Target, a DUF4327 domain-containing protein from Cyanophyceae: MSPTLSTPIVHYAINMIRDEARHLVDTGCIARQQPLYVLCQYIPAREWEVVEQELEDNGYLLRDRVSDLLGREDWSND

Starting design, a 73-residue minibinder: SNSAASDAAIKKAYIAFIEAVENGEFLEKYAEKLSDEEIIEAFVRRFAKDFSPEDVELLRRLLRRYLRRYRRR

Structure prediction before any mutation:
Amino acid sequence: MSPTLSTPIVHYAINMIRDEARHLVDTGCIARQQPLYVLCQYIPAREWEVVEQELEDNGYLLRDRVSDLLGREDWSND
Amino acid sequence: SNSAASDAAIKKAYIAFIEAVENGEFLEKYAEKLSDEEIIEAFVRRFAKDFSPEDVELLRRLLRRYLRRYRRR
Repeated sequence: MSPTLSTPIVHYAINMIRDEARHLVDTGCIARQQPLYVLCQYIPAREWEVVEQELEDNGYLLRDRVSDLLGREDWSND
Repeated sequence: SNSAASDAAIKKAYIAFIEAVENGEFLEKYAEKLSDEEIIEAFVRRFAKDFSPEDVELLRRLLRRYLRRYRRR
């Protein structure tokens, strides 16, 4: 049994990404109206692929707004 | 070596690429004419000439992933 040659485990759960984005907004590093791809600036480039995949798995696009991630139930998409 | 500065440079190039595509000013015309690999190579040669081979490879992966998603829109 050798499934250990691949690294399928996502270390960036959506809740962790949301919490980091909220912190960045609270500290003024990013704004709610900015697109999600600005998060790349605050995540090591080698880890960004994992974050991007987790966002995609949860129905987010890189051009969606930070506000969509933080307050999804409070906003209509479009 | 200065891996923190290298990481920032990779991310800056990647974001610049995304912004150029999303704004429709540069890559929409070329995306219809060129393959993803041709676009990536042109960008890397122009904007990542000072990057190490490892940094170039990471940038290529990020660009390739983004372009695949872009073309499915």

The site is mostly helical. The target's Y37, C40, A45, W48 and L62 offer surfaces for packing, while its E49, E52 and E56 form an acidic stripe. The binder approaches with helices 1 and 4. All structures and binding outcomes here are computed estimates, and none has been measured. Each mutant is built from and compared with the reference, the best design so far.

## Mutant 1

Q: Binder K11, in helix 1, lies against target C40, Q41 and A45 and hydrogen-bonds to the backbone of Q41 and I43. What does K11R do?

A: Predicted affinity falls. Arginine keeps the packing but bonds to the target backbone at C40 and Q41, leaving I43. Lysine's compact tip probably fits these carbonyls better.

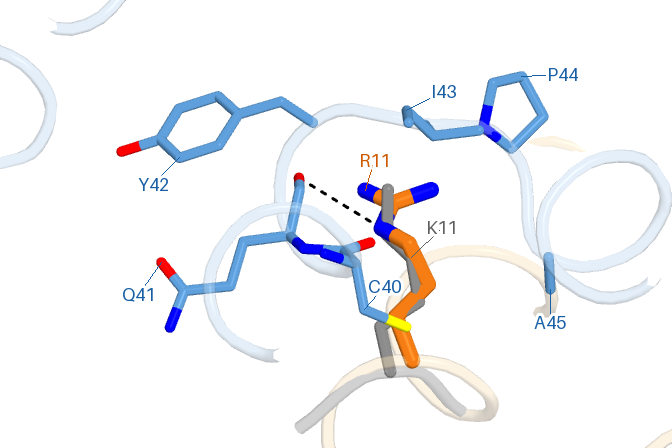
K11R beside target C40, Q41 and I43, with the old side chain gray, the new one orange and target residues blue. Dashes in these pictures mark polar contacts in a single prediction; the description keeps to bonds found in a majority of the models.

## Mutant 2

Q: In helix 4, binder L58 rests on target A45 and R46, while binder R65 forms a salt bridge with target E52 and a hydrogen bond with Q53. How does L58E+R65E fare?

A: By the model, it is far less likely to bind, and no reliable pose emerges. Placing glutamate against the acidic stripe is a plausible cause, although neither mutation is tested alone.

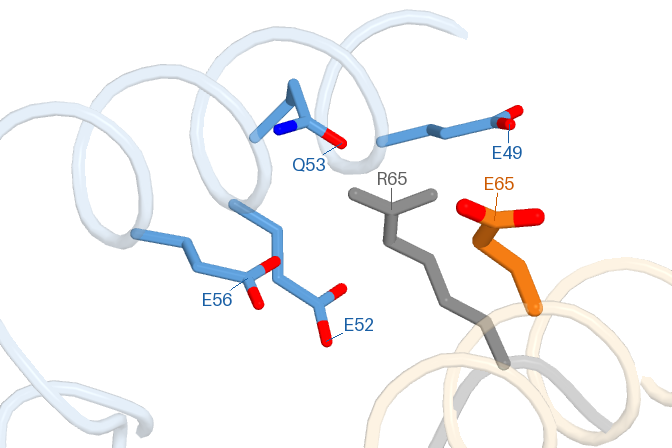
R65E with target E49, E52, Q53 and E56.

## Mutant 3

Q: Binder E19 touches target Y37, and binder Y66 touches target L62. What follows from E19V+Y66R?

A: Predicted affinity is about unchanged, so the reference stays. Both new residues keep those contacts. Binder R66 gains a salt bridge to target E52 as binder R65 loses its own, which may amount to an even exchange.

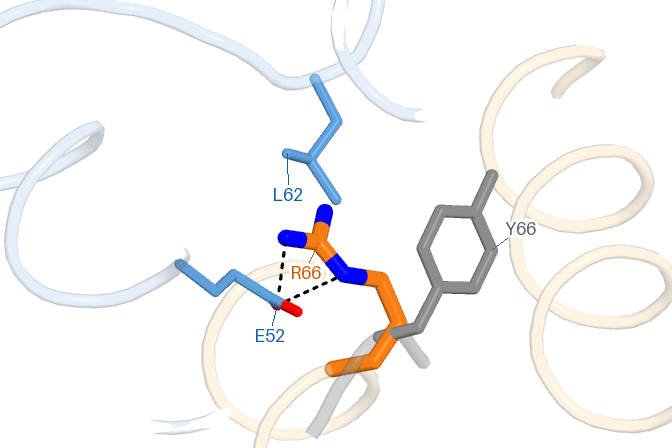
Y66R with target E52 and L62.

## Mutant 4

Q: Binder R69, late in helix 4, forms salt bridges with target E52 and E56. What is the effect of R69Q?

A: It is expected to enhance affinity and becomes the reference. Glutamine hydrogen-bonds to target E56 and the backbone of target L62, and nestles against target L61 and L62. A close fit to this loop seems worth more than the exposed charge pairs.

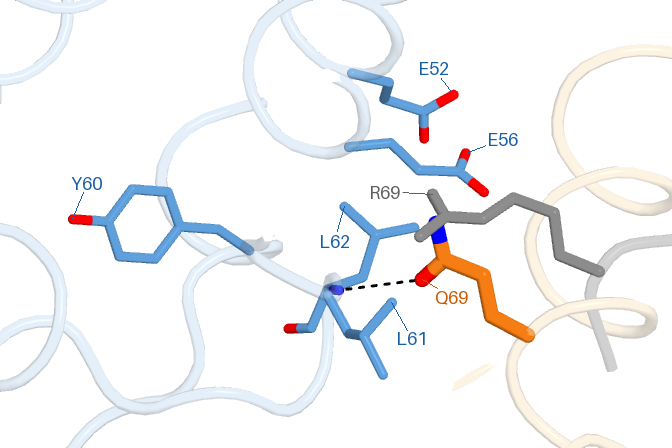
R69Q with target E52, E56, L61 and L62.

## Mutant 5

Q: In helix 1, binder I18 leans on target Y37, which binder E19 now only grazes. What happens with I18A+E19D?

A: Predicted affinity rises, and both mutations are kept. Alanine still touches target Y37, aspartate hydrogen-bonds to it, and binder Y14 and Y66 now reach it too. The shorter side chains may let the ring settle closer, though their separate shares are unknown.

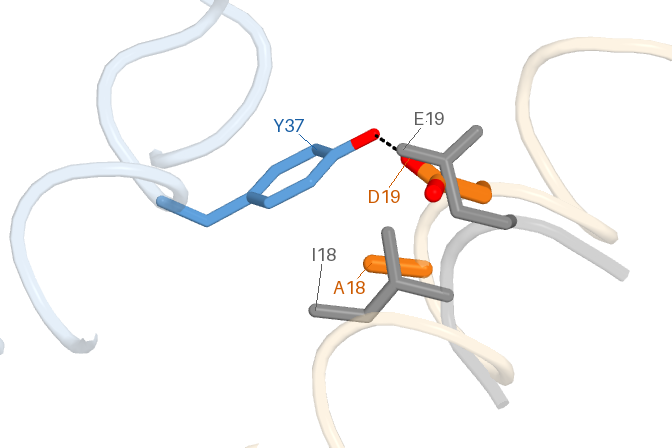
I18A+E19D around target Y37.

## Mutant 6

Q: Binder K11 now bonds to the target backbone at C40 and I43, and binder Q69 engages target E56 and the L61–R63 loop. What does K11T+Q69Y do?

A: The model finds binding far less likely and cannot place the binder with confidence. Threonine is probably too short to reach the backbone, and tyrosine may crowd the loop. Either could be responsible.

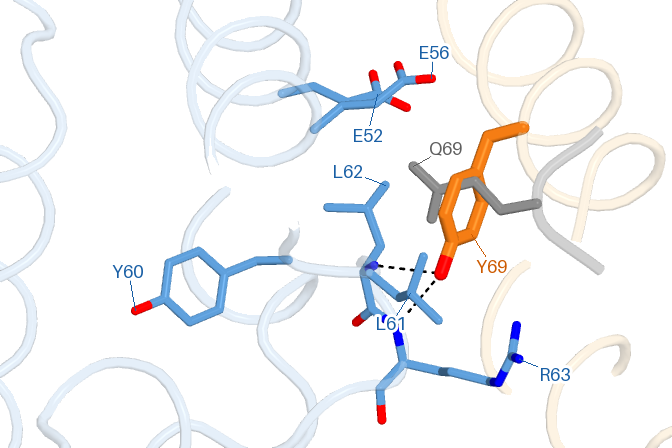
Q69Y with target E56, L61, L62 and R63.

## Mutant 7

Q: Binder A18 touches target Y37, while binder Q69 contacts target E56 and the loop around target L62. What comes of restoring the starting residues with A18I+Q69R?

A: Predicted affinity falls sharply. Isoleucine still meets target Y37, and arginine pairs with target E56 but leaves the loop. Binder Y14 also loses its contact with target Y37 and its hydrogen bond to W48, suggesting that the larger residues together shift the interface.

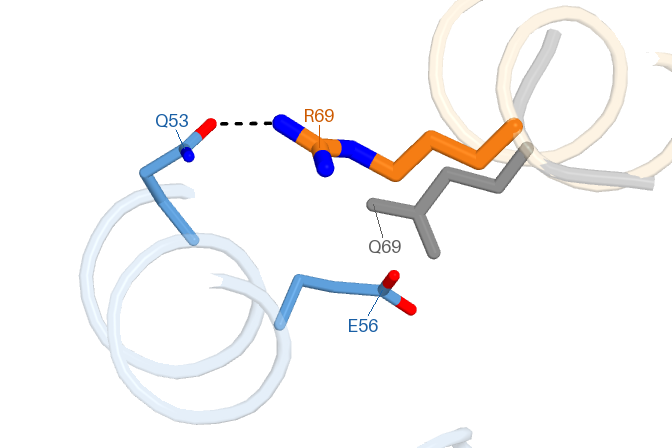
Q69R with target Q53 and E56, the old binder overlaid on the new pose.

## Mutant 8

Q: Binder S1 has no lasting target contact, and binder D19 hydrogen-bonds to target Y37. How does S1Y+D19Y compare?

A: It is expected to reduce affinity greatly. Binder Y1 remains free and Y19 only brushes target Y37. Losing the aspartate's bond is the likelier cause, even though binder E22 now bonds to that tyrosine.

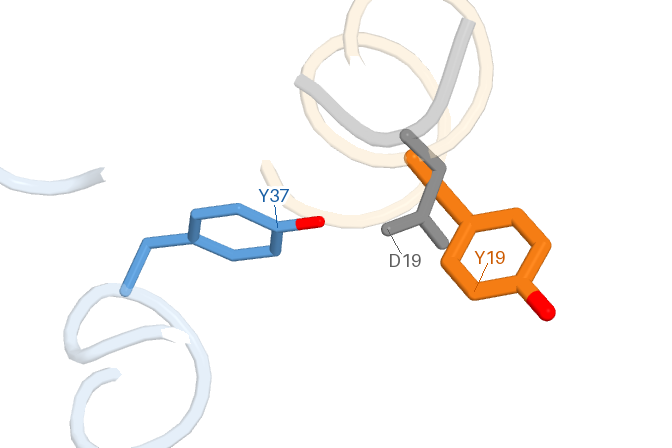
D19Y beside target Y37.

## Mutant 9

Q: Binder K11 bonds to target backbone carbonyls. Binder Y14, a turn along helix 1, sits against target Y37, C40 and W48 and hydrogen-bonds to W48 and E52. What about K11E+Y14V?

A: This mutant is far less likely to bind, by the model, which settles on no dependable pose. Glutamate cannot donate lysine's hydrogen bonds, and valine lacks tyrosine's reach and hydroxyl, so both may contribute.

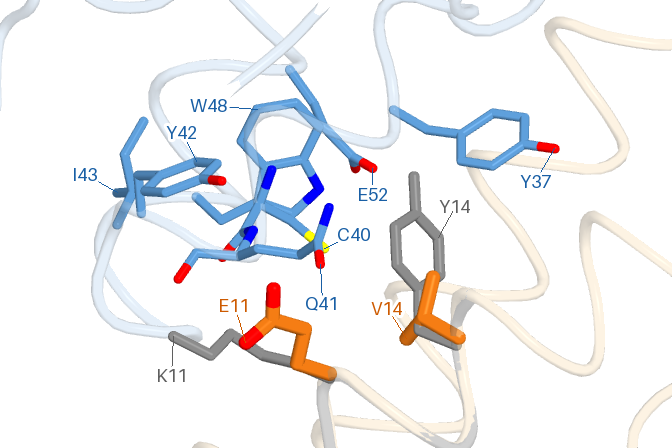
K11E+Y14V with target Y37, C40, I43, W48 and E52.

## Mutant 10

Q: Binder S1 lacks a steady partner, whereas binder Y14 contacts target Y37, C40, W48 and E52. What does S1E+Y14R do?

A: Predicted affinity drops steeply. Binder E1 finds no partner, and R14 forms a salt bridge with target E52 but gives up the other contacts. A charge pair apparently cannot replace the aromatic packing.

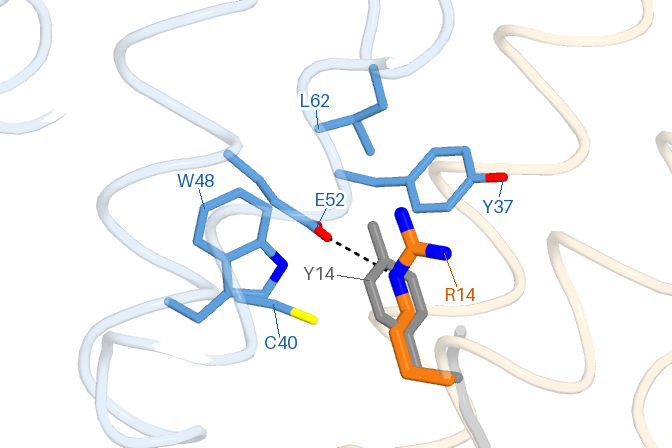
Y14R with target Y37, C40, W48 and E52.

## Mutant 11

Q: The binder's own L62 touches target E49. Binder Q69 hydrogen-bonds to target E56 and holds the target's L61–R63 loop. What results from L62M+Q69D?

A: Predicted affinity rises, making this the reference. Methionine lies against target A45. Aspartate drops the bonds to target E56 and R63 but keeps the packing on target L61 and L62 and the bond to the latter's backbone. Fitting the loop may matter more than bonding to E56, but either mutation could supply the gain.

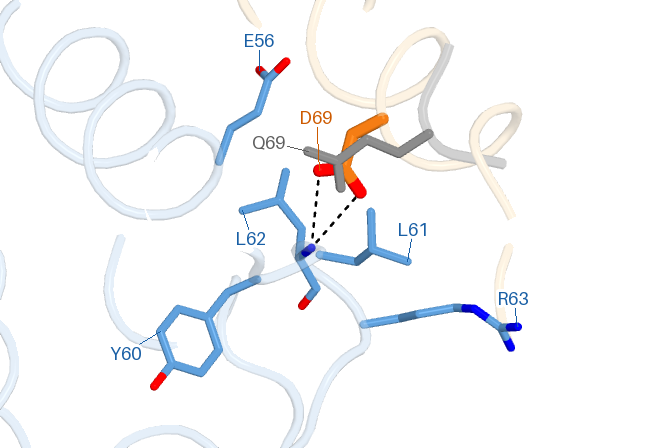
Q69D with target E56, L61, L62 and R63.

## Mutant 12

Q: Binder K11 again bonds to the target backbone at Q41 and I43, and binder L27, in helix 2, makes no regular target contact. How does K11R+L27F fare?

A: It is expected to reduce affinity. Phenylalanine stays off the interface, and arginine keeps the bond to target Q41 but misses I43. The same loss in mutant 1 points to arginine as the cause.

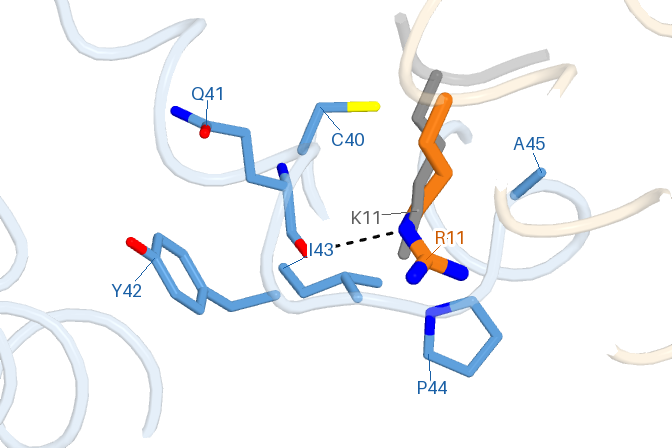
K11R with target C40, Q41, I43 and A45.

## Mutant 13

Q: Binder L58 rests against target A45 and R46. What does L58R do?

A: Predicted affinity falls. Arginine touches the same residues, but binder I10 and M62 lose contact with target A45. A positive charge beside target R46 may loosen this patch.

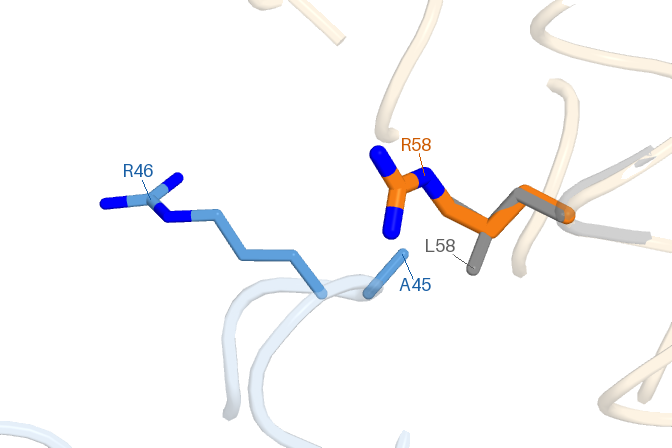
L58R with target A45 and R46.

## Mutant 14

Q: Binder A18 and E22, both in helix 1, touch target Y37. What happens with A18L+E22P?

A: By the model, binding becomes much less likely. Leucine keeps target Y37 and bonds through its backbone to target R63, which proline only skims. Binder Y66 loses target Y37, while binder D69 loses target L61 and sits near the like-charged E56. Added bulk, a helix distorted by proline, or both may displace the binder.

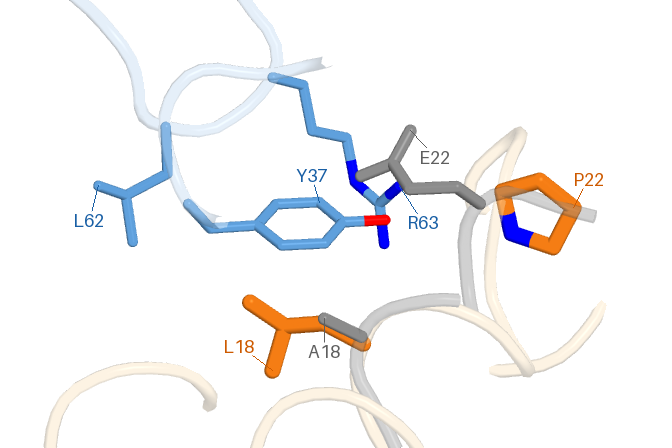
A18L+E22P with target Y37, L62 and R63.

## Mutant 15

Q: Binder E22 lies against target Y37, and binder E38, in helix 3, has no steady target partner. What is the effect of E22L+E38Q?

A: Predicted affinity holds roughly level, and the reference stays. Leucine contacts target P35, Y37 and R63, while glutamine remains free. The added contacts bring no evident gain, for reasons they do not reveal.

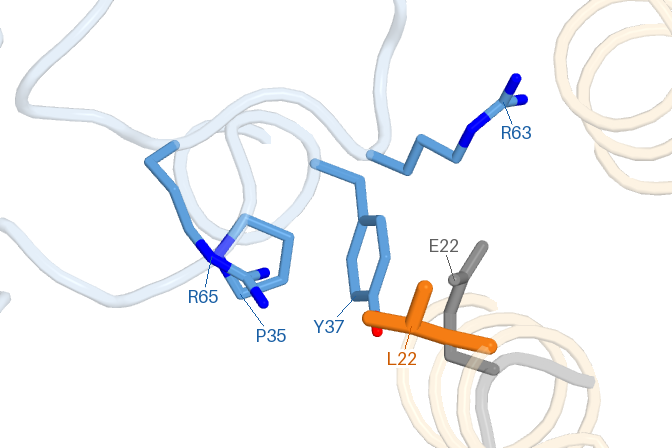
E22L with target P35, Y37 and R63.

## Mutant 16

Q: Binder A18 touches target Y37, and binder D19 hydrogen-bonds to it. What follows from A18V+D19E?

A: A large fall in affinity is predicted. Both residues touch target Y37, but the hydrogen bond disappears. Binder Y66 and D69 lose target Y37 and L61 respectively, and D69 nears the like-charged target E52. Even modest enlargement of this pair seems to disturb helix 4.

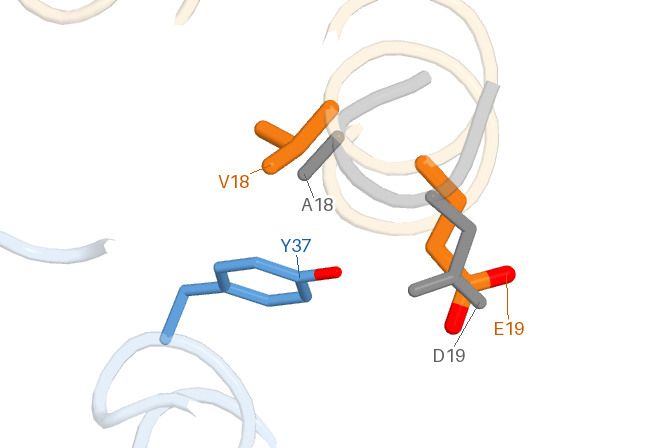
A18V+D19E around target Y37.

## What the predictions favor

The best design is mutant 11, which carries I18A+E19D+L62M+R69D relative to the start. Its modelled interface is confident and its predicted affinity far higher.

Final sequence: SNSAASDAAIKKAYIAFADAVENGEFLEKYAEKLSDEEIIEAFVRRFAKDFSPEDVELLRRMLRRYLRDYRRR

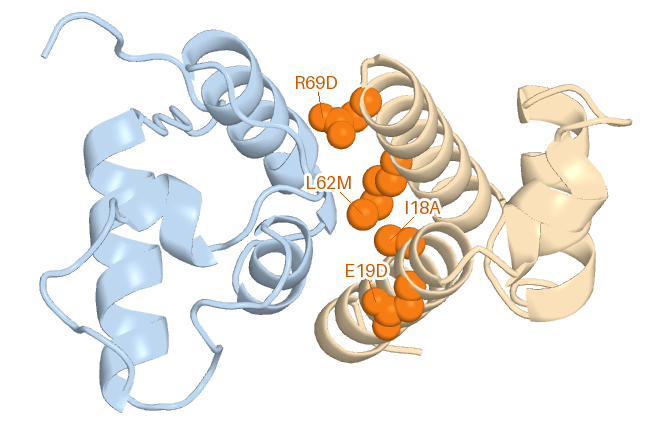
The final complex, with the target pale blue, the binder pale orange and side chains that differ from the start as orange spheres.

On binder helix 1, the predictions favor lysine at 11 for the target backbone at Q41 and I43, and tyrosine at 14 for target C40, W48 and E52. Around target Y37, they favor a small alanine at binder position 18 together with a short, hydrogen-bonding aspartate at 19. Every mutant that enlarges either fares far worse in the model, though each carries a second mutation. Binder position 22 tolerates leucine as well as glutamate.

On binder helix 4, they favor nonpolar residues at 58 and 62 against target A45, arginine at 65 facing the acidic stripe, and a polar residue shorter than arginine at 69, fitted to target L61 and L62.

They argue against arginine at binder positions 11, 58 and 69, despite the target's acidic stripe. With less certainty, because the mutations come in pairs, they also argue against replacing binder Y14, putting proline at 22 or placing an acid at 65.